# Side-chain changes in a nanobody designed against an Albimonas response regulator

The target is a response regulator receiver domain-containing protein from Albimonas.

Target sequence: MTPIPLIALVDDDAPFLRAMESLMRALGWRAEGFSSAEGFLGSTARTEAACIVSDVQMPGMGGMELMRRLAAEGGGAPVILVTARTEARLDEEARAGGALCLLRKPVEPQALIDCVSRALDAA

Starting nanobody (VHH), numbered sequentially along the chain: QVQLQESGGGLVQPGGSLRLSCAASGSISSFFLLGWYRQAPGKQRELVAAIIGEDSLMYADSVKGRFTISRDNAKNTVYLQMNSLKPEDTAVYYCTAFSLEEQEQYWGQGTQVTVSS

Computed backbone of the complex, before any changes:
Amino acid sequence: MTPIPLIALVDDDAPFLRAMESLMRALGWRAEGFSSAEGFLGSTARTEAACIVSDVQMPGMGGMELMRRLAAEGGGAPVILVTARTEARLDEEARAGGALCLLRKPVEPQALIDCVSRALDAA
Amino acid sequence: QVQLQESGGGLVQPGGSLRLSCAASGSISSFFLLGWYRQAPGKQRELVAAIIGEDSLMYADSVKGRFTISRDNAKNTVYLQMNSLKPEDTAVYYCTAFSLEEQEQYWGQGTQVTVSS
Repeated sequence: MTPIPLIALVDDDAPFLRAMESLMRALGWRAEGFSSAEGFLGSTARTEAACIVSDVQMPGMGGMELMRRLAAEGGGAPVILVTARTEARLDEEARAGGALCLLRKPVEPQALIDCVSRALDAA
Repeated sequence: QVQLQESGGGLVQPGGSLRLSCAASGSISSFFLLGWYRQAPGKQRELVAAIIGEDSLMYADSVKGRFTISRDNAKNTVYLQMNSLKPEDTAVYYCTAFSLEEQEQYWGQGTQVTVSS
């Protein structure tokens, strides 16, 4: 029996975090929300998470830098980036940085679920 | 608020079949997720099958090809057809519904399925 995967959710928008946590749990996954990249990095979820969903723009460390830090650790969990920004270059920056997906806010729930499912299947 | 009530559980021999039903006290057409979880003694509750959005289906790997989830919106009922049952399928099965708008998950009280030779 495989353990239930943990989805880490990193976003400074608390209502959005709560909504995403509820959705992930409804799908049968464990979920833990973090209001900052720094909070996530200081937690046991840093090594336990099977998938990381992070906002690109946050106070302090943003999602692109979080992803870069995790890649430097070697073989971290897949990262899904979420953003309210509209610049087309972000798609290439996310891909070049190794993100599994870049999703635009307002996030379509099915699109997030599909990306998380892909992350968990690749693990 | 919606109430969910499971039925159709029971004792069955390995290789047998059961059909679980979940009757809802209100419309099921507005829920983002309709599904079945199960919990065996001493284990964590796990998702077995779900209908997501309008028609996307999700199954646990352990039940793919053996179980089929479906719904009848007119009867406000969700079904789980369980074929080729194994002793490992023994568990309490729970119906669930998740409202995306309310961010609320609803649960039934559970129905026991026992697969034993």

All structures here are predicted, and every binding outcome is inferred from them rather than measured.

## Phe32→Tyr

Phe32, in CDR1 of the binder, rests against target Leu23, Pro109 and Ile113. The predicted effect of Phe32→Tyr on binding is positive. Tyrosine keeps both the aromatic ring and the same nonpolar partners, so the contacts do not explain the gain. This design becomes the parent, on which changes are made until a better design replaces it.

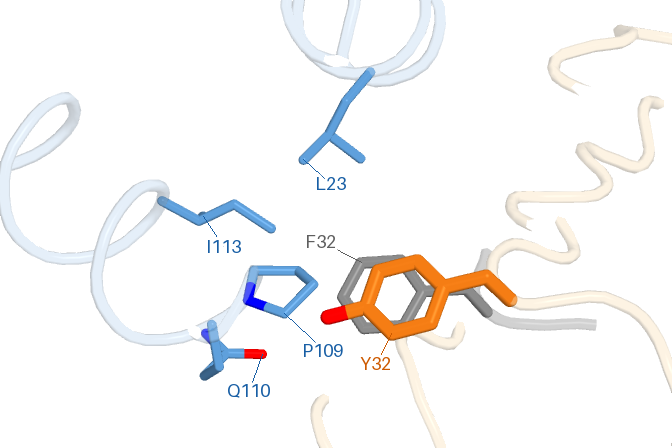
Phe32→Tyr beside target Leu23, Pro109, Gln110 and Ile113, with the old side chain gray, the new one orange and target residues blue. The close-ups each come from a single predicted structure, whose polar contacts are dashed; the text counts only contacts that most of the models share.

## Ser56→Gly

Ser56, in CDR2, only grazes target Gln110. Introducing Ser56→Gly is expected to lower binding sharply. The nanobody can no longer be placed reliably on the target. So marginal a contact hardly accounts for this, although glycine may make the loop too flexible. The parent is kept.

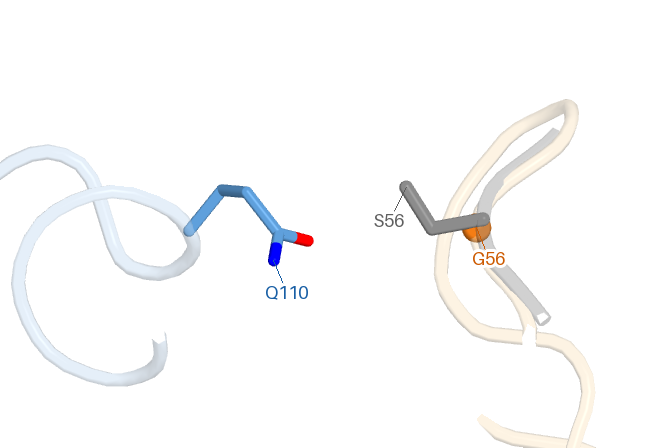
Ser56→Gly laid onto the parent's pose, near target Gln110.

## Tyr32→His + Gln105→Met

Binder Tyr32 contacts target Leu23, Pro109 and Ile113, while Gln105 in CDR3 meets target Ala26. With both changes in place, modelled binding is much weaker than for the parent, and no dependable complex emerges. The smaller, more polar histidine may suit the nonpolar patch poorly, but its effect cannot be separated from that of methionine. Neither is retained.

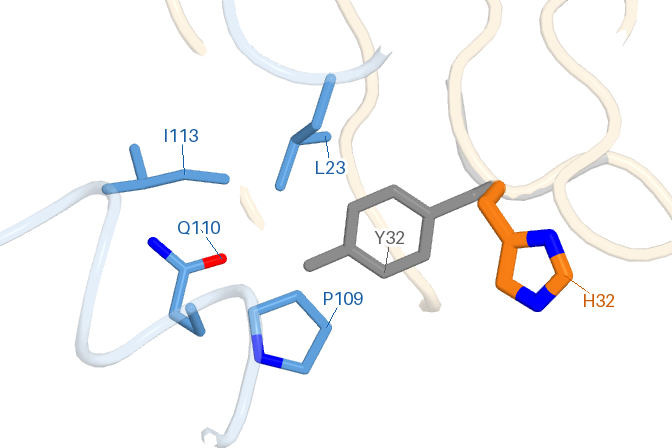
Tyr32→His laid onto the parent's pose, with target Leu23, Pro109, Gln110 and Ile113.

## Asp55→Gly + Met58→Arg

In CDR2, Asp55 has no persistent target contact, and Met58 lies against target Leu27 in the parent. Evaluated together, the two changes help predicted binding. Gly55 also lacks a steady partner, while Arg58 meets target Trp29. Arginine can pair favorably with an aromatic ring, and glycine may ease a turn in the loop, so either could be responsible. Both enter the parent.

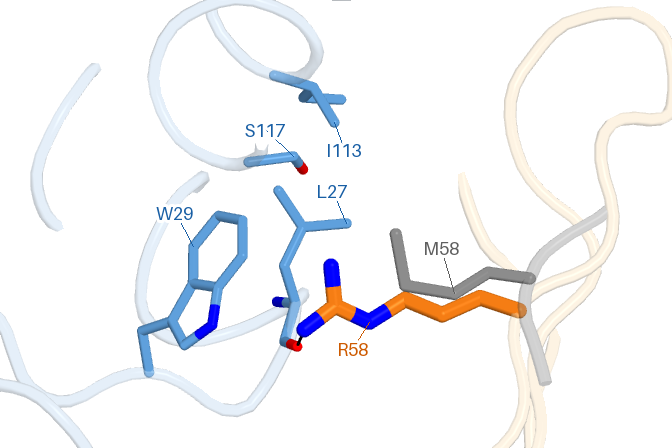
Met58→Arg with target Leu27, Trp29, Ile113 and Ser117.

## Ile52→Asn + Arg58→Tyr

The CDR2 residues Ile52 and Arg58 touch target Leu27 and Trp29, respectively. The computed effect of this pair on binding is strongly negative, leaving the binder's position uncertain. A polar amide facing leucine is one plausible cause, and the loss of arginine's charge is another. The parent stands.

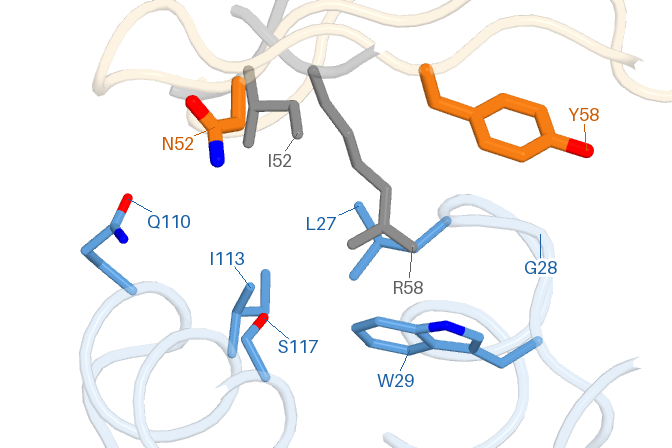
Ile52→Asn + Arg58→Tyr amid target residues including Leu27, Trp29, Ile113 and Ser117.

## Leu33→Thr + Phe98→Gly

Leu33 in CDR1 contacts target Ala26 and Leu27, and Phe98 in CDR3 covers Ser22, Leu23 and Ala26 on the same target helix. Introducing both changes is predicted to lower binding.

The binder shifts. Thr33 now meets target Leu23, Gly98 has no steady partner, and binder Leu100 gains target Phe16, Ala19 and Met20. Framework Tyr37 loses its packing and hydrogen bond with target Gly28, and binder Arg58 leaves target Trp29. The new contacts apparently do not make up for these losses and the missing hydrophobic bulk. Both changes are dropped.

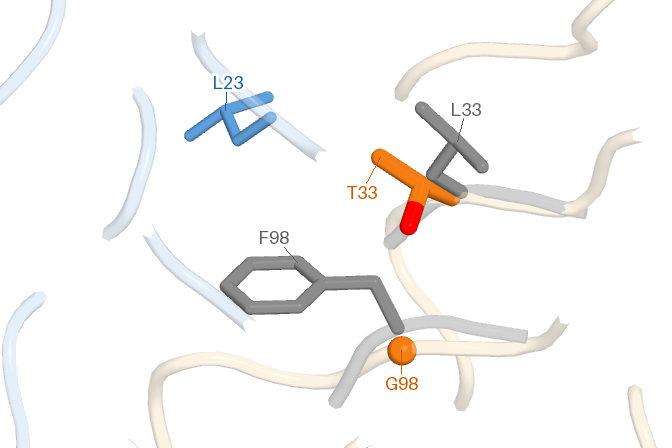
Leu33→Thr + Phe98→Gly near target Leu23, with the parent laid onto the new pose.

## Tyr32→Val + Phe98→Tyr

Binder Tyr32 and Phe98 both touch target Leu23, the first also reaching Pro109 and Ile113 and the second Ser22 and Ala26. With these changes in place, predicted binding is far weaker than for the parent, and no trustworthy arrangement is found. Valine may cover too little surface, or the added hydroxyl at position 98 may be costly to bury. The parent is unchanged.

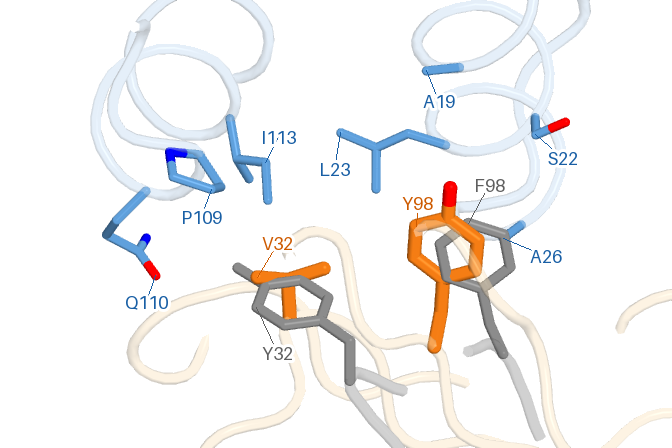
Tyr32→Val + Phe98→Tyr amid target residues including Ser22, Leu23, Ala26, Pro109 and Ile113.

## Tyr32→Ile + Gln103→Met

Binder Tyr32 sits on target Leu23, Pro109 and Ile113, and Gln103 in CDR3 touches target Ala19. This combination severely hurts modelled binding, and its contacts cannot be assigned. Both replacements are nonpolar, which suggests that hydrophobicity alone is insufficient at one or both positions. Neither is carried forward.

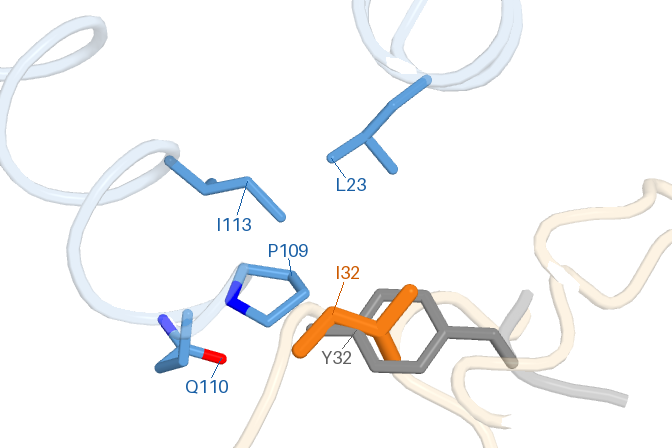
Tyr32→Ile with target Leu23, Pro109, Gln110 and Ile113.

## Gln105→His

Gln105 in CDR3 leans on target Ala26. The effect of Gln105→His on predicted binding is strongly negative, with no well-defined binding mode. A rigid imidazole may fit against the helix less readily than glutamine's flexible chain. The parent keeps glutamine.

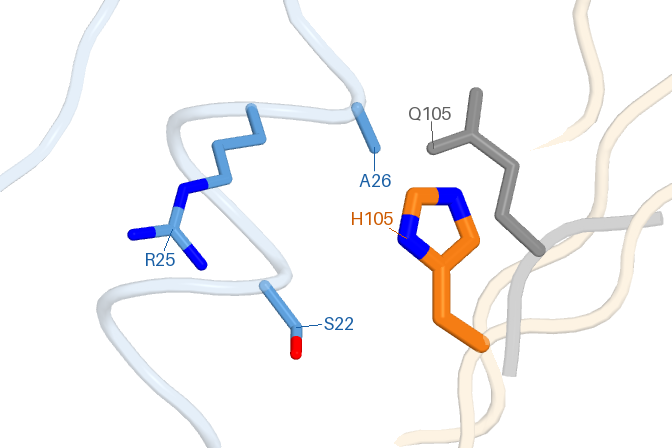
Gln105→His with target Ser22, Arg25 and Ala26.

## Gln103→Trp

Gln103 in CDR3 lies against Ala19 of the target helix. Introducing Gln103→Trp is expected to lower binding greatly. No convincing complex is obtained, perhaps because the bulky indole crowds the helix or alters the shape of CDR3. The change is discarded.

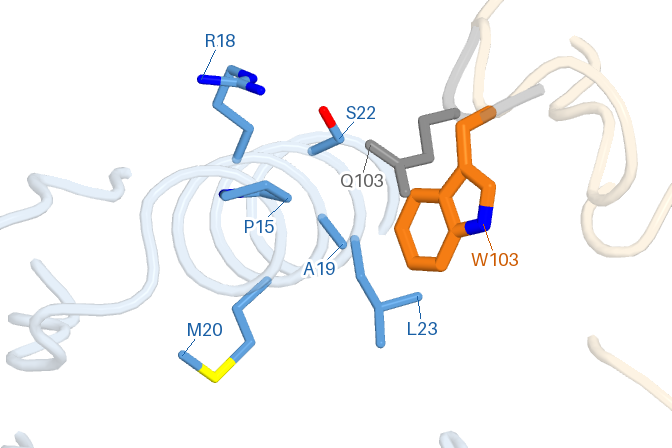
Gln103→Trp laid onto the parent's pose, near target residues including Arg18, Ala19, Ser22 and Leu23.

## Phe98→Leu

Binder Phe98 spans target Ser22, Leu23 and Ala26. With leucine in its place, computed binding is much weaker than for the parent, and the nanobody's placement is unresolved. Leucine is still hydrophobic, so the broad, flat face of the ring is probably what this stretch of helix requires. Phenylalanine stays.

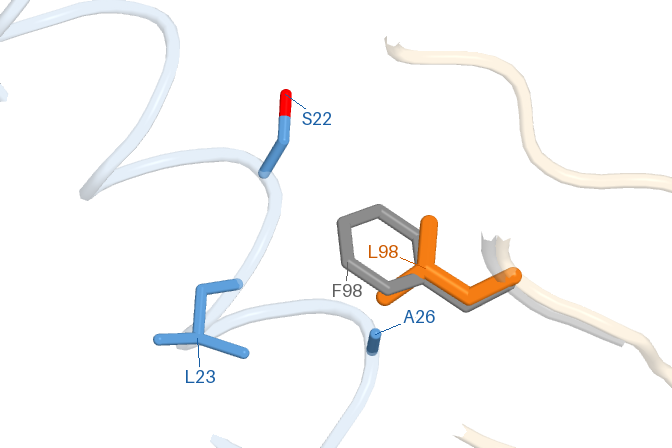
Phe98→Leu laid onto the parent's pose, with target Ser22, Leu23 and Ala26.

## Leu33→Ile

Leu33 in CDR1 rests on target Ala26 and Leu27. When evaluated, Leu33→Ile helps predicted binding. Ile33 keeps both partners, while neighboring Tyr32 gains a hydrogen bond to the backbone of target Gln110 and gives up contact with target Ile113. Isoleucine has the same volume as leucine but branches nearer the main chain, which may adjust CDR1 enough to allow that bond. This design becomes the parent.

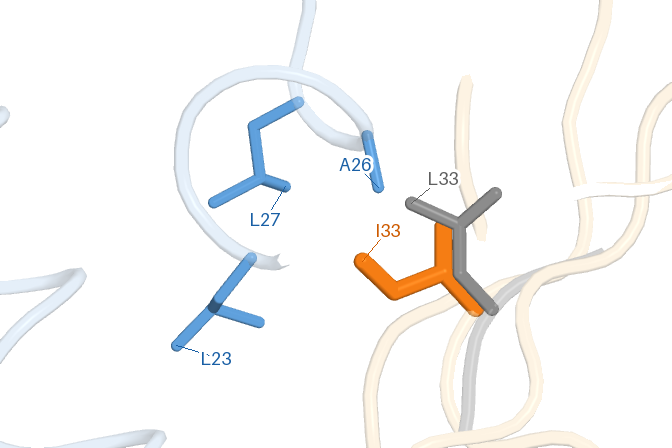
Leu33→Ile with target Leu23, Ala26 and Leu27.

## Ile52→Leu + Leu100→Ile

Ile52 in CDR2 contacts target Leu27, and Leu100 in CDR3 contacts target Pro109. The modelled effect of these changes on binding is negative. Leu52 moves from target Leu27 to Ile113, Ile100 stays on Pro109, and binder Glu54 picks up target Gln110. Reduced coverage of Leu27 may be the cost, though neither change is tested alone. The parent is kept.

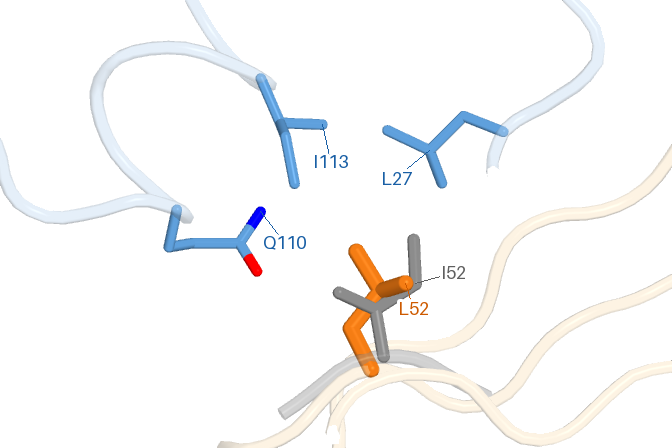
Ile52→Leu with target Leu27, Gln110 and Ile113.

## Arg58→Lys

In the current parent, Arg58 of CDR2 forms a hydrogen bond with target Ser117. Introducing Arg58→Lys is predicted to leave binding about the same. Lys58 lies against target Trp29 instead, suggesting that the hydrogen bond is dispensable when a long, positively charged side chain remains. The parent retains arginine.

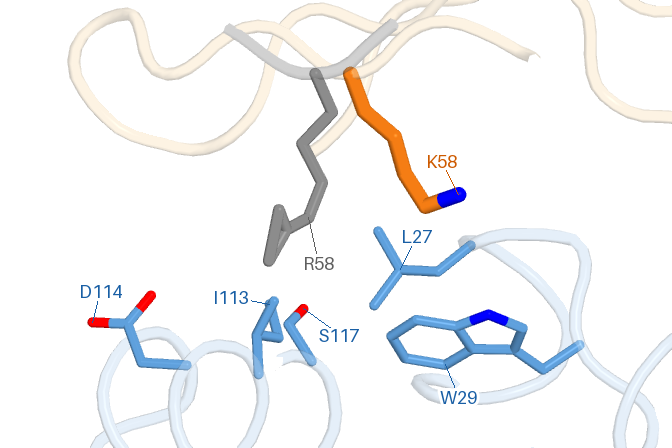
Arg58→Lys with target Leu27, Trp29, Ile113, Asp114 and Ser117.

## Arg58→Thr

This design again replaces binder Arg58, the hydrogen-bond partner of target Ser117. With threonine in place, expected binding is weaker than for the parent. Thr58 makes no lasting target contact, probably because it lacks the reach of arginine and lysine, and the missing charge may also matter. It is not adopted.

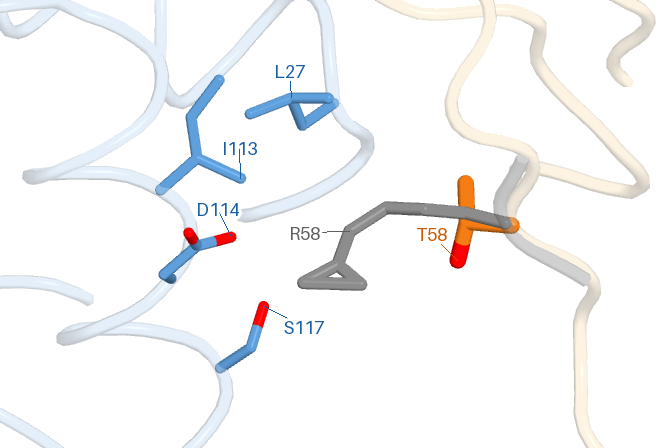
Arg58→Thr with target Leu27, Ile113, Asp114 and Ser117.

## Phe98→Trp

Phe98 in CDR3 lies across target Ser22, Leu23 and Ala26. On evaluation, Phe98→Trp hurts computed binding. Trp98 keeps these partners, and both it and the backbone of binder Gln103 form hydrogen bonds with Ser22. However, binder Tyr32 loses target Leu23, and binder Arg58 loses its bond to target Ser117. The larger ring seems to preserve local packing while disturbing the interface elsewhere. Phenylalanine is retained.

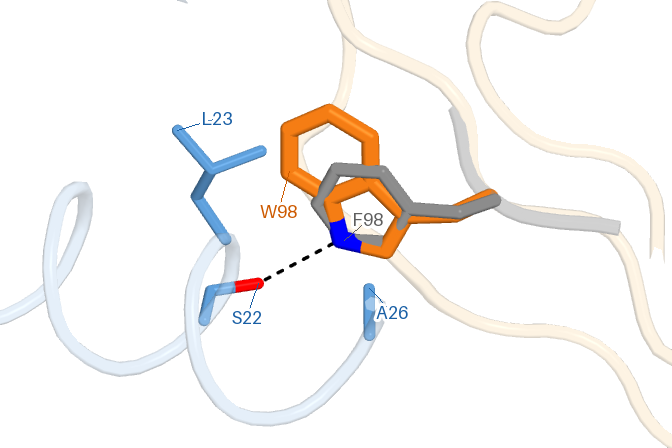
Phe98→Trp with target Ser22, Leu23 and Ala26.

## Ser56→Asp + Phe98→Leu

Binder Ser56 brushes target Gln110, and binder Phe98 covers target Ser22, Leu23 and Ala26. The predicted effect of the pair on binding is strongly negative, with no reliable docking. Phe98→Leu alone has a similar effect in an earlier parent and could account for this result, so little can be inferred about aspartate. Both are discarded.

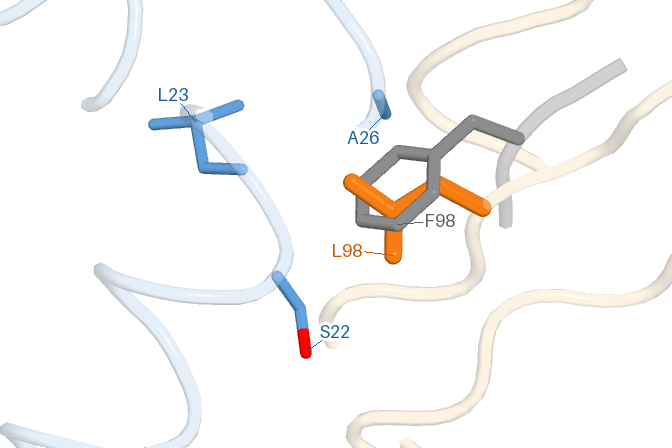
Phe98→Leu with target Ser22, Leu23 and Ala26.

## Ile52→Leu + Phe98→Met

Binder Ile52 touches target Leu27, next to the Ser22, Leu23 and Ala26 surface under binder Phe98. Introducing both changes is expected to lower binding steeply, and the bound orientation becomes uncertain. Loss of the aromatic ring is a likely cause, although Ile52→Leu may contribute. The parent stands.

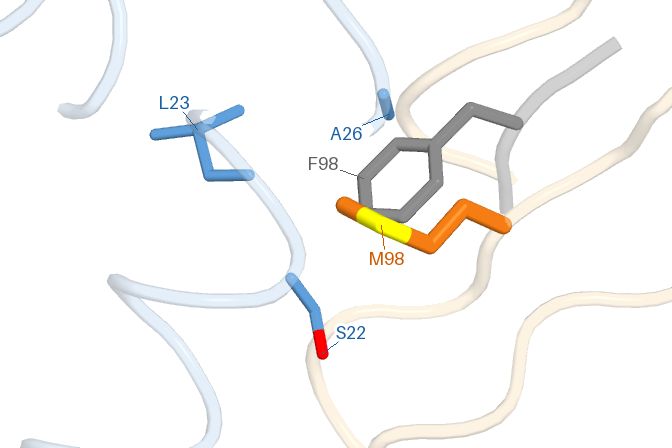
Phe98→Met with target Ser22, Leu23 and Ala26.

## Ile33→Met + Arg58→Val

Binder Ile33 meets target Ala26 and Leu27, and binder Arg58 is hydrogen-bonded to target Ser117. With both changes in place, modelled binding is far weaker than for the parent, and no credible interface emerges. Valine, like threonine, is probably too short, and flexible methionine may support CDR1 less well than isoleucine. Neither is kept.

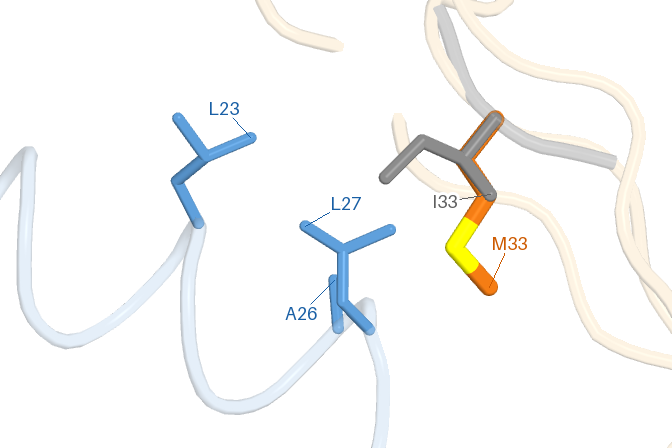
Ile33→Met laid onto the parent's pose, with target Leu23, Ala26 and Leu27.

## Phe32→Tyr + Leu33→Ile + Asp55→Gly + Met58→Arg

The best design overall carries these four changes. Its predicted binding is far better than that of the starting nanobody, and its interface is modelled with moderate confidence.

Final sequence: QVQLQESGGGLVQPGGSLRLSCAASGSISSFYILGWYRQAPGKQRELVAAIIGEGSLRYADSVKGRFTISRDNAKNTVYLQMNSLKPEDTAVYYCTAFSLEEQEQYWGQGTQVTVSS

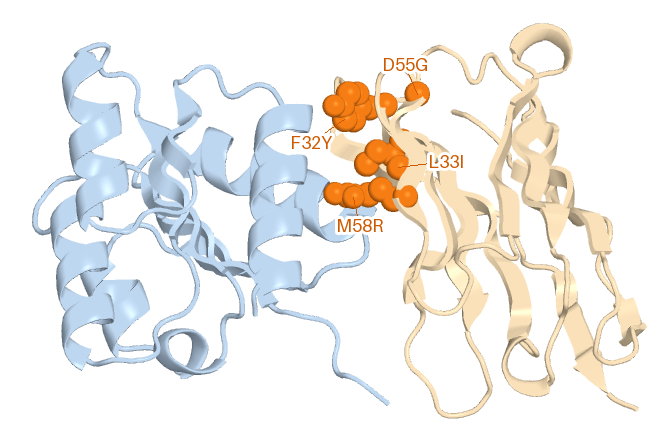
The whole final complex, with the target pale blue, the binder pale orange and side chains that differ from the start as orange spheres.

The predictions favor a binder that fits closely over the largely nonpolar target helix face formed by Ala19, Ser22, Leu23, Ala26 and Leu27, and that extends to Pro109 and Gln110. On the binder, they favor phenylalanine at 98 across the helix, tyrosine at 32 between target Leu23 and Pro109, and isoleucine at 33 against target Ala26 and Leu27. A long, positively charged residue suits position 58. Binder Ile52, Gly55 and Leu100 are supported only by paired changes. Framework Tyr37, which hydrogen-bonds to the backbone of target Arg25, Ala26 and Gly28, is never varied.

The predictions disfavor removing or enlarging the ring at binder position 98, shortening the side chain at 58, and introducing Gly56, Trp103 or His105. Every design that replaces Tyr32 or Ile52 also fares worse, though always with a second change. Overall, they favor a precise fit of side-chain shape over added bulk, and new hydrogen bonds need not help when existing contacts are lost.